Biochemist: The target is a polymerase beta nucleotidyltransferase domain-containing protein from Paenibacillus.

Target sequence: MDARLDLDIAVDEIEKAVSPDLLLLFGSAAAGRMRADSDIDLAYYGGKPLSAYERFLLAQKLAGRLGREVDLVDLKEASTVMQMQILSEGHTLRCKDEDLDLRLRTQVYKMYAKLNEERSPVLRSIRERGSIYEA

Starting minibinder: NDDDDDDDDDDDSKKKKRAAKRKRRKELLKIVKVDLKIAKEEYDDLKEKAEDPDEEFDEEDSEELKFLEFQINFMEKFIPILERHQ

A model of the two together, with the target as the first chain:
């Protein structure tokens, strides 16, 4: 099984259907655990918006052509935590605009920093108390 | 002089926009490097807690450690992208 050929097929099909600005591989395949029967997890950003049904059909078409289950994520619909995870672990398969990629990562970084402050108030409070007058 | 100045101002306006973008990216790069250092210190502290047999390490701690790993990985990939666009 040629994993590179499988990914080339996926890139071509997603380009036809969506023409995204950014396409990434994530999950176990990106972590180097690709097997012949491994799922393929793909994420994209930008291009033509797809309904959930259209995305399901595209994922099924890819699965049929590749002989593997395919999960397809629209990064515009993913949570900020999921966007951060995918961008941190993912391998870029297609990037049409490096400036857009930089802007996306900048936006995700800023949004994630706000969520991190909300998520871990105890750790921030401890750090602030160690340097100041008790709040 | 205004018509010729308008053409020169358009070229200068494009140069100023590019310079401002580089300056913003340079400032962002400084911020991300500081945040990465802080995140690594927090990761090391929490990792020491995980390895201390006298400390309890619960599910919230485990989730926070994983969250810090993703933050660190994100920032480590982001920094060279920012540097390339300087």
């Amino acid at each position: 099984m040629d994993a590179r050929l499988d990914l080339d097929i996926a890139v071509d099909e997603i380009e036809k259907a969506v023409s995204p600005d950014l396409l990434l591989l994530f999950g176990s395949a990106a972590a180097g655990r690709m097997r012949a029967d491994s799922d393929i997890d793909l994420a994209y950003y930008g291009g033509k918006p797809l309904s959930a049904y259209e995305r399901f059909l595209l994922a099924q078409k890819l699965a049929g052509r590749l002989g593997r289950e395919v999960d397809l994520v629209d990064l515009k619909e993913a949570s900020t935590v999921m966007q951060m995870q995918i961008l941190s672990e993912g391998h870029t398969l297609r990037c049409k605009d490096e400036d857009l990629d930089l802007r996306l990562r900048t936006q995700v970084y800023k949004m994630y920093a706000k969520l991190n402050e909300e998520r871990s108030p105890v750790l921030r409070s401890i750090r602030e108390r160690g340097s100041i007058y008790e709040a | 002089n205004d018509d010729d100045d308008d053409d020169d101002d358009d070229d200068d306006s494009k140069k100023k926009k590019r310079a401002a973008k580089r300056k913003r990216r340079k400032e962002l790069l400084k911020i991300v490097k500081v945040d990465l250092k802080i995140a690594k210190e927090e990761y090391d502290d929490l990792k020491e807690k995980a390895e201390d047999p006298d400390e309890e390490f619960d599910e919230e701690d485990s989730e926070e450690l994983k969250f810090l790993e993703f933050q660190i990985n994100f920032m480590e990939k982001f920094i060279p992208i920012l540097e390339r666009h300087q």

Structural biologist: All structures and outcomes here are computed predictions about the interface, not measurements.

Biochemist: What does the first step, H85A in the binder's second helix, do?

Structural biologist: Predicted affinity is essentially unchanged. Histidine rests against the target's L102, while alanine hardly reaches it, so that contact seems dispensable. The starting design remains the parent.

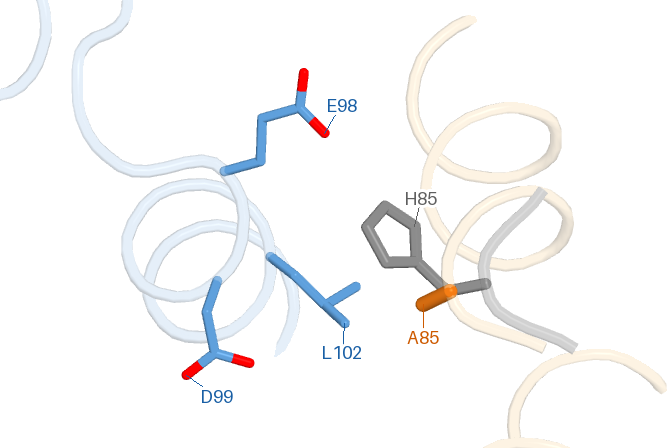
H85A near target E98, D99 and L102, with the old side chain gray, the new one orange and target residues blue. These views use one predicted model apiece and draw its polar contacts as dashes; only those that persist from model to model count as bonds in the text.

Biochemist: And F70A with I81L, on the same helix?

Structural biologist: The pair is expected to enhance affinity and is carried forward. Alanine gives up phenylalanine's packing against target Q85 and E89. Residue 81 keeps target L102 but trades R105 for E98 and D101, and binder H85 gains a hydrogen bond to E98. Neither replacement can be credited alone.

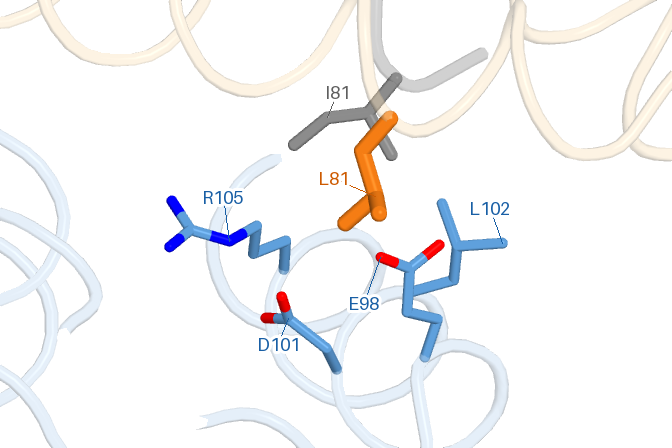
I81L beside target E98, D101, L102 and R105.

Biochemist: How does F78I fare?

Structural biologist: It badly underperforms in silico. The phenylalanine lies against target L102, R105, T106 and Y109, and with isoleucine no reliable binding arrangement emerges. A shorter, branched side chain probably cannot span that patch.

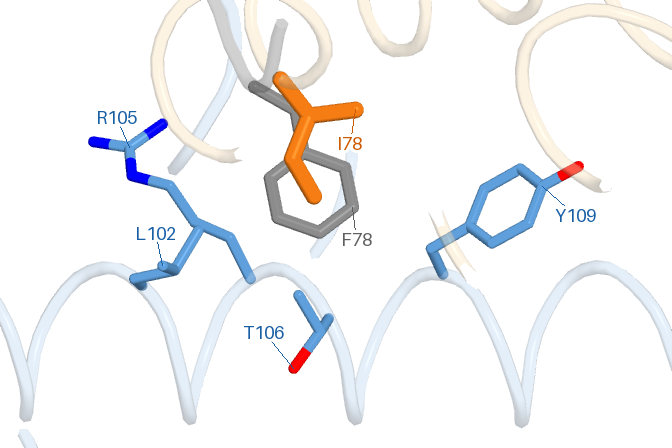
F78I with target L102, R105, T106 and Y109.

Biochemist: What about L82Q, a turn further along?

Structural biologist: The modelled interaction gets much weaker. Leucine meets the target's L102, whereas the glutamine variant cannot be placed with confidence. A polar amide likely suits this hydrophobic contact poorly.

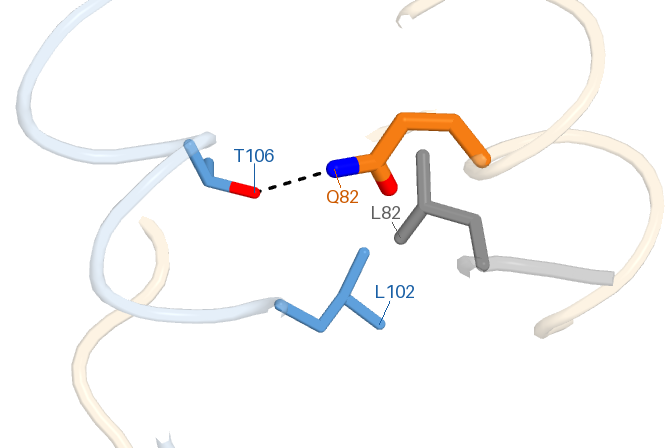
L82Q near target L102 and T106.

Biochemist: And R84Y, near that helix's end?

Structural biologist: This replacement is expected to reduce affinity sharply. Arginine forms a salt bridge with target E98, which uncharged tyrosine only grazes. Binder L81 also slips from target L102 toward R105. The charge pair appears important.

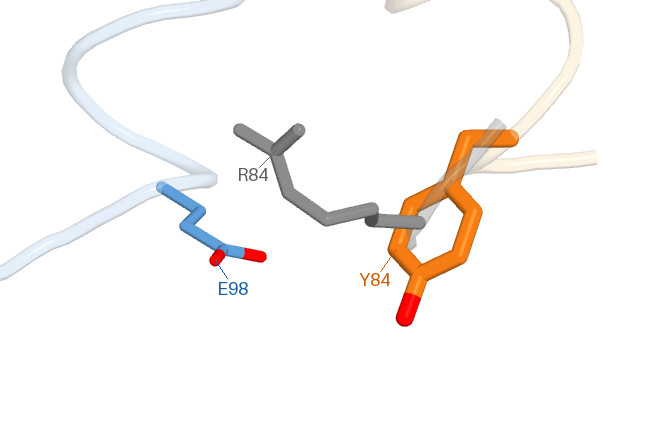
R84Y beside target E98.

Biochemist: What happens with D35P in the binder's first helix?

Structural biologist: It underperforms the parent by far in silico. Aspartate hydrogen-bonds to target Y109, and the proline variant has no dependable fit. Proline cannot supply that side-chain bond and may also distort the helix.

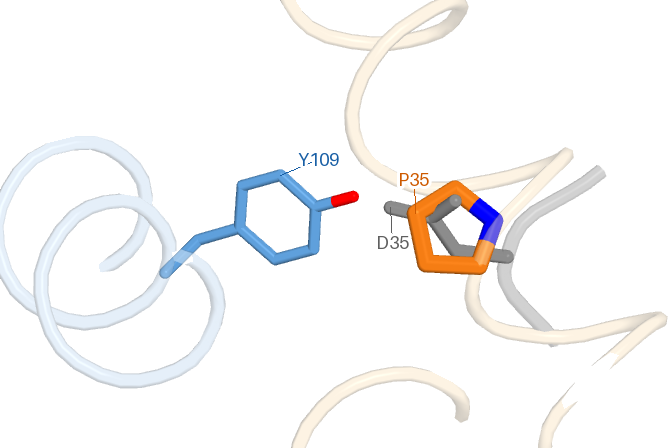
D35P laid onto the earlier design's pose, near target Y109.

Biochemist: Back on the second helix, what does Q71F do?

Structural biologist: The modelled interaction gets stronger, making this the new parent. Glutamine lies against target Y112, while phenylalanine reaches Y109, V122, L123 and I126, a hydrophobic surface that plausibly suits its ring. The binder also shifts: its D35 gains a salt bridge to target R129, and its I38 and A39 meet V122, though its L28 leaves Y109.

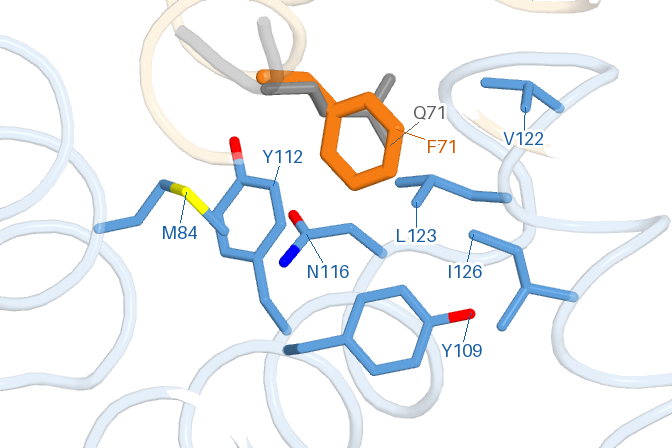
Q71F among target Y109, Y112, V122, L123 and I126.

Biochemist: How about F74H together with F78M?

Structural biologist: Together they are expected to reduce affinity. Binder F74 nestles among target M84, L87, S88, R105, V108 and Y109. Histidine keeps most of these and hydrogen-bonds to R105's backbone, but is more polar. Methionine at 78 loses target L102, and binder R25 comes near the like-charged target R103. Either replacement could be responsible.

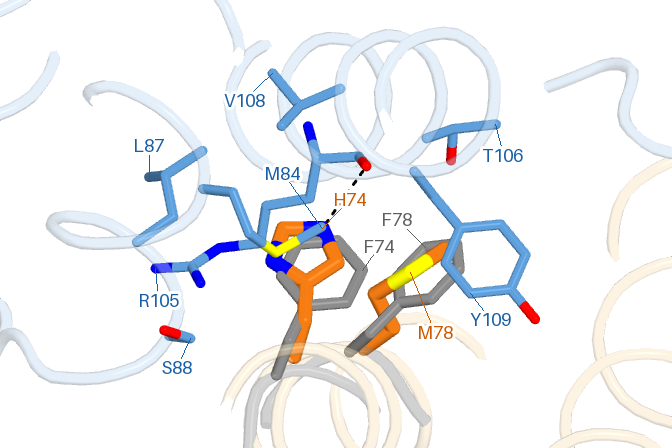
F74H and F78M with target M84, L87, R105, T106, V108 and Y109.

Biochemist: And F74L with R84N?

Structural biologist: The modelled interaction becomes far weaker, with no trustworthy placement. The pair removes both the ring at 74 and the charge facing target E98. Losing that arginine is already costly with tyrosine, so leucine's share is unclear.

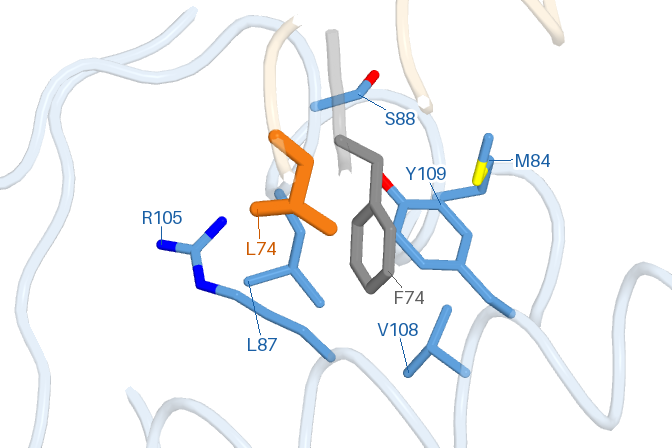
F74L among target M84, L87, S88, R105, V108 and Y109.

Biochemist: What does F74Y do alone?

Structural biologist: It underperforms in silico. Tyrosine keeps phenylalanine's neighbours and adds a hydrogen bond to the backbone of target R105, but binder F67, N73 and L81 lose target L123, S88 and E98, respectively. Accommodating a hydroxyl in this largely hydrophobic pocket may cost more than the bond returns.

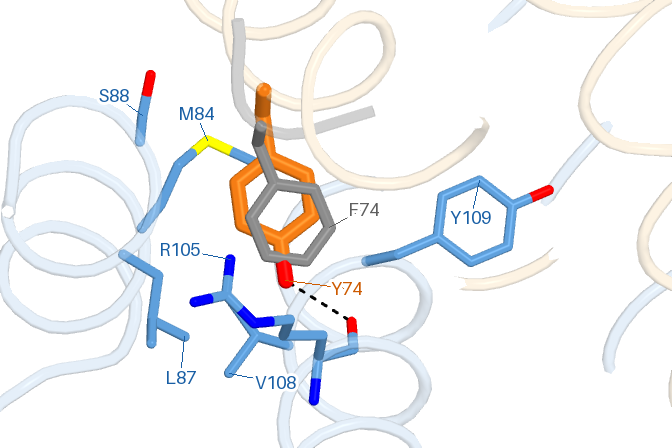
F74Y among target M84, L87, S88, R105, V108 and Y109.

Biochemist: What comes of F67W with L81H?

Structural biologist: Predicted affinity falls. Residue 67 keeps target Y112 and L123, trades R119 for N116 and S120, and gains a backbone hydrogen bond to Y112. Histidine at 81 meets R105 instead of E98, D101 and L102. Binder E42 also loses contacts with target P121 and V122. The two replacements' effects cannot be separated.

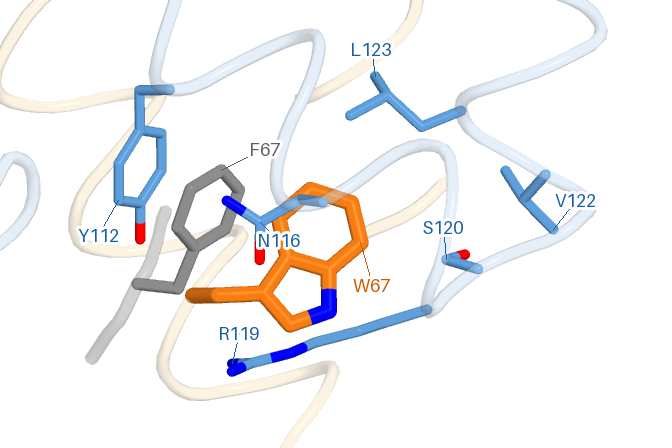
F67W near target Y112, N116, R119, S120 and L123.

Biochemist: And D45A, in the first helix?

Structural biologist: The modelled interaction stays about the same. Neither side chain touches the target consistently, which probably explains the indifference. The parent keeps its aspartate.

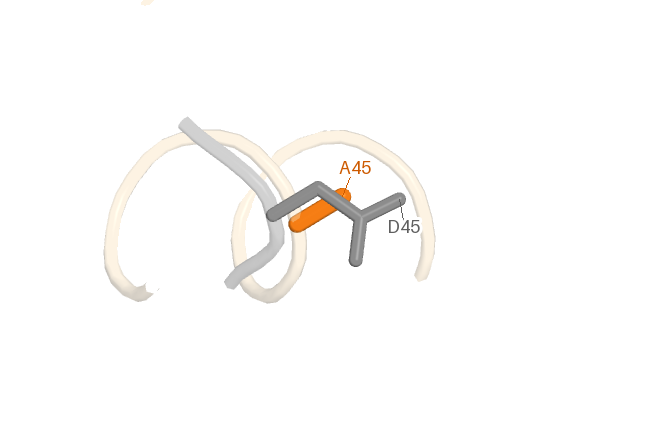
D45A, with no target residue close enough to be drawn.

Biochemist: How does F67L compare?

Structural biologist: It outperforms the parent in silico and is carried forward. Leucine keeps target Y112 and R119, exchanges L123 for N116, and makes a backbone hydrogen bond to Y112. Binder E64 also settles against R119, while binder A39 leaves V122. The smaller side chain may let the helix seat better.

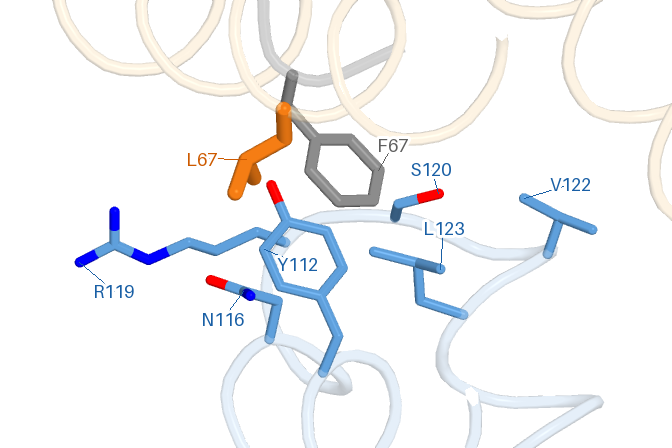
F67L near target Y112, N116, R119 and L123.

Biochemist: What about V32W in the first helix?

Structural biologist: A large drop in affinity is expected. Valine touches target Y109, and tryptophan adds T106, but binder E42 loses its hydrogen bonds to target S120 and the V122 backbone, along with its contact with P121. The bulky ring may lever this helix out of position.

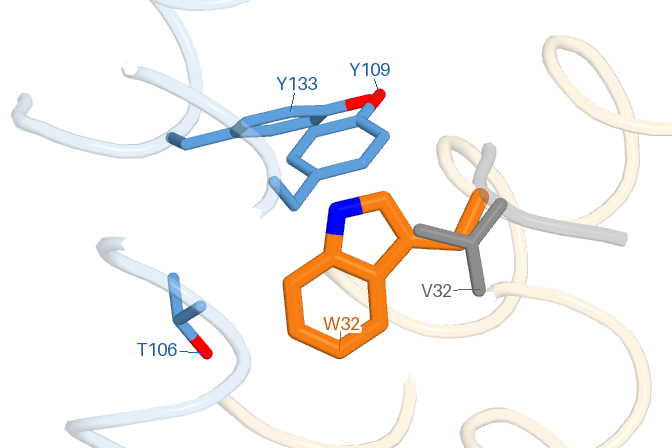
V32W near target T106, Y109 and Y133.

Biochemist: And D35S?

Structural biologist: The modelled interaction gets weaker. Serine preserves the hydrogen bond to target Y109 and the contact with I126, but not the salt bridge to R129. Binder E42 again loses its hold on target S120 through V122. Aspartate's charge likely helps anchor this helix.

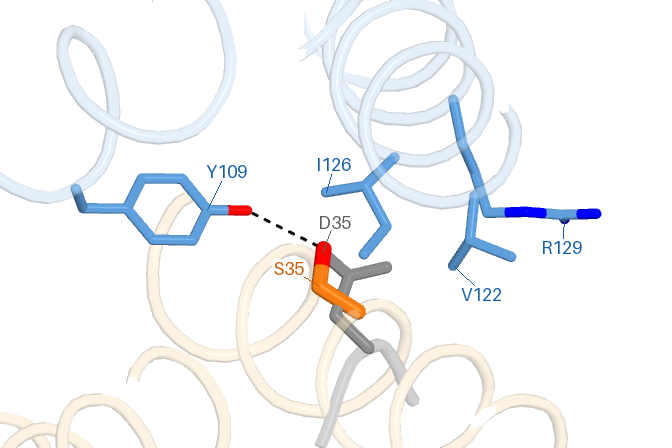
D35S with target Y109, V122, I126 and R129.

Biochemist: What does D35M do there?

Structural biologist: It underperforms heavily in silico. Methionine touches target Y109 and I126 but makes neither the hydrogen bond nor the salt bridge, and binder I38 and E42 lose contacts too. Set beside serine, this suggests that both polar interactions matter.

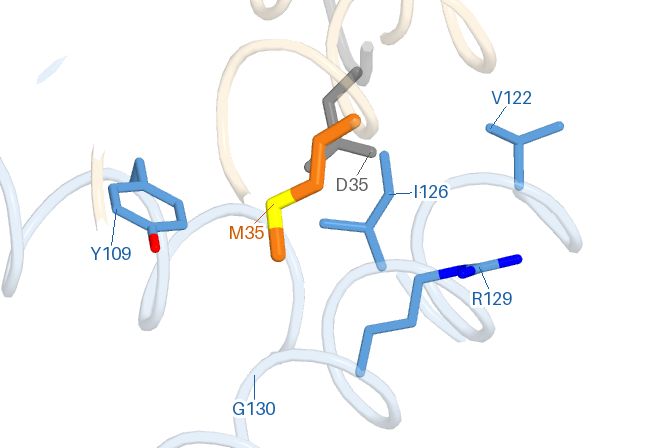
D35M with target Y109, V122, I126 and R129.

Biochemist: And R25K with D35Y?

Structural biologist: These are expected to reduce affinity greatly, and no convincing complex emerges. The parent's R25 pairs with target D99 and rests on L102. Lysine retains the positive charge, while tyrosine removes the negative one facing target R129. The other replacements at 35 make tyrosine the likelier cause, but this step cannot establish that.

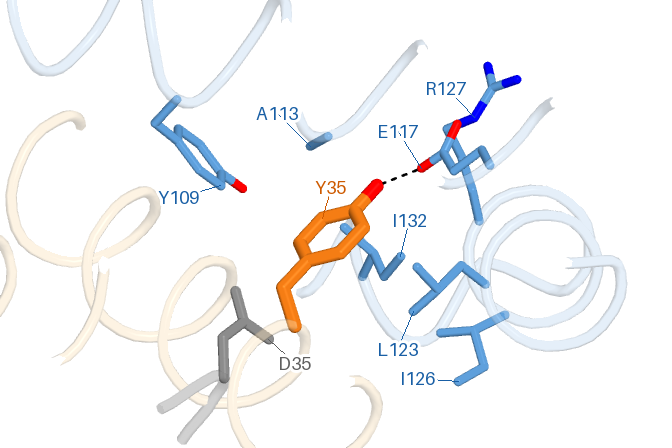
D35Y near target Y109, L123, I126 and R127.

Biochemist: What about D35M with L67F?

Structural biologist: The modelled interaction is much weaker, and the binder's placement is uncertain. Methionine cannot reproduce aspartate's bonds to target Y109 and R129, and phenylalanine reverses the earlier gain beside target Y112. Each residue is also disfavored in a single-replacement comparison.

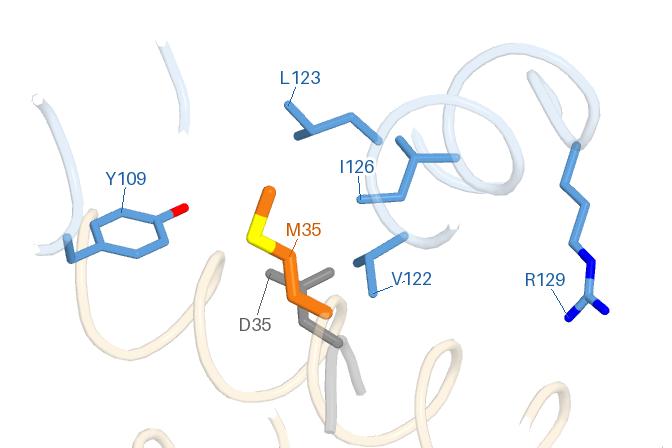
D35M near target Y109, V122, L123, I126 and R129.

Biochemist: Which design comes out best overall?

Structural biologist: The one carrying F67L, F70A, Q71F and I81L. It far outperforms the starting design in silico, with a confidently predicted interface.

Final sequence: NDDDDDDDDDDDSKKKKRAAKRKRRKELLKIVKVDLKIAKEEYDDLKEKAEDPDEEFDEEDSEELKLLEAFINFMEKFIPLLERHQ

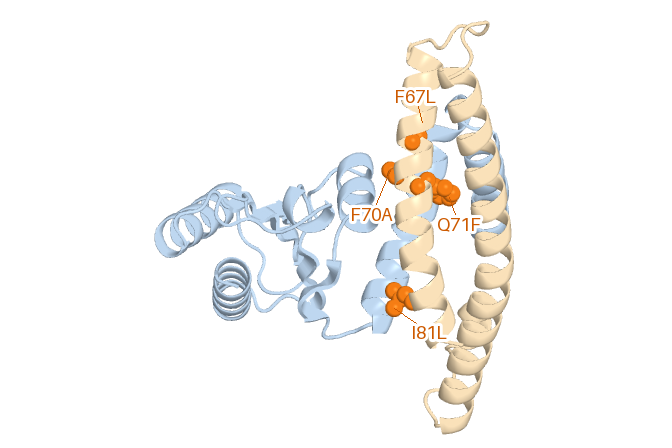
The final complex, with the target pale blue, the binder pale orange and side chains that differ from the start as orange spheres.

Biochemist: So what does this target want from a binder?

Structural biologist: The predictions favor a hydrophobic face on the binder's second helix. That means phenylalanine at 71 against target Y109, Y112, L123 and I126, at 74 in the pocket by M84, L87 and V108, and at 78 across L102, T106 and Y109. Leucine suits 67 beside target Y112 and 82 against L102. Leucine at 81 and alanine at 70 are supported only as a pair.

Around that face, the predictions favor complementary charges: binder D35 bonding to target Y109 and R129, and binder R84 pairing with target E98. Binder R25 pairs with target D99, though its contribution is not isolated. Binder E42's hydrogen bonds to target S120 and V122 also look worth preserving, since several weaker variants lose one or both. Binder positions 45 and 85 tolerate alanine where it is tried.

The predictions disfavor great bulk at binder position 32, uncharged residues at 35 or 84, a hydroxyl on the ring at 74, isoleucine at 78 and a polar amide at 82.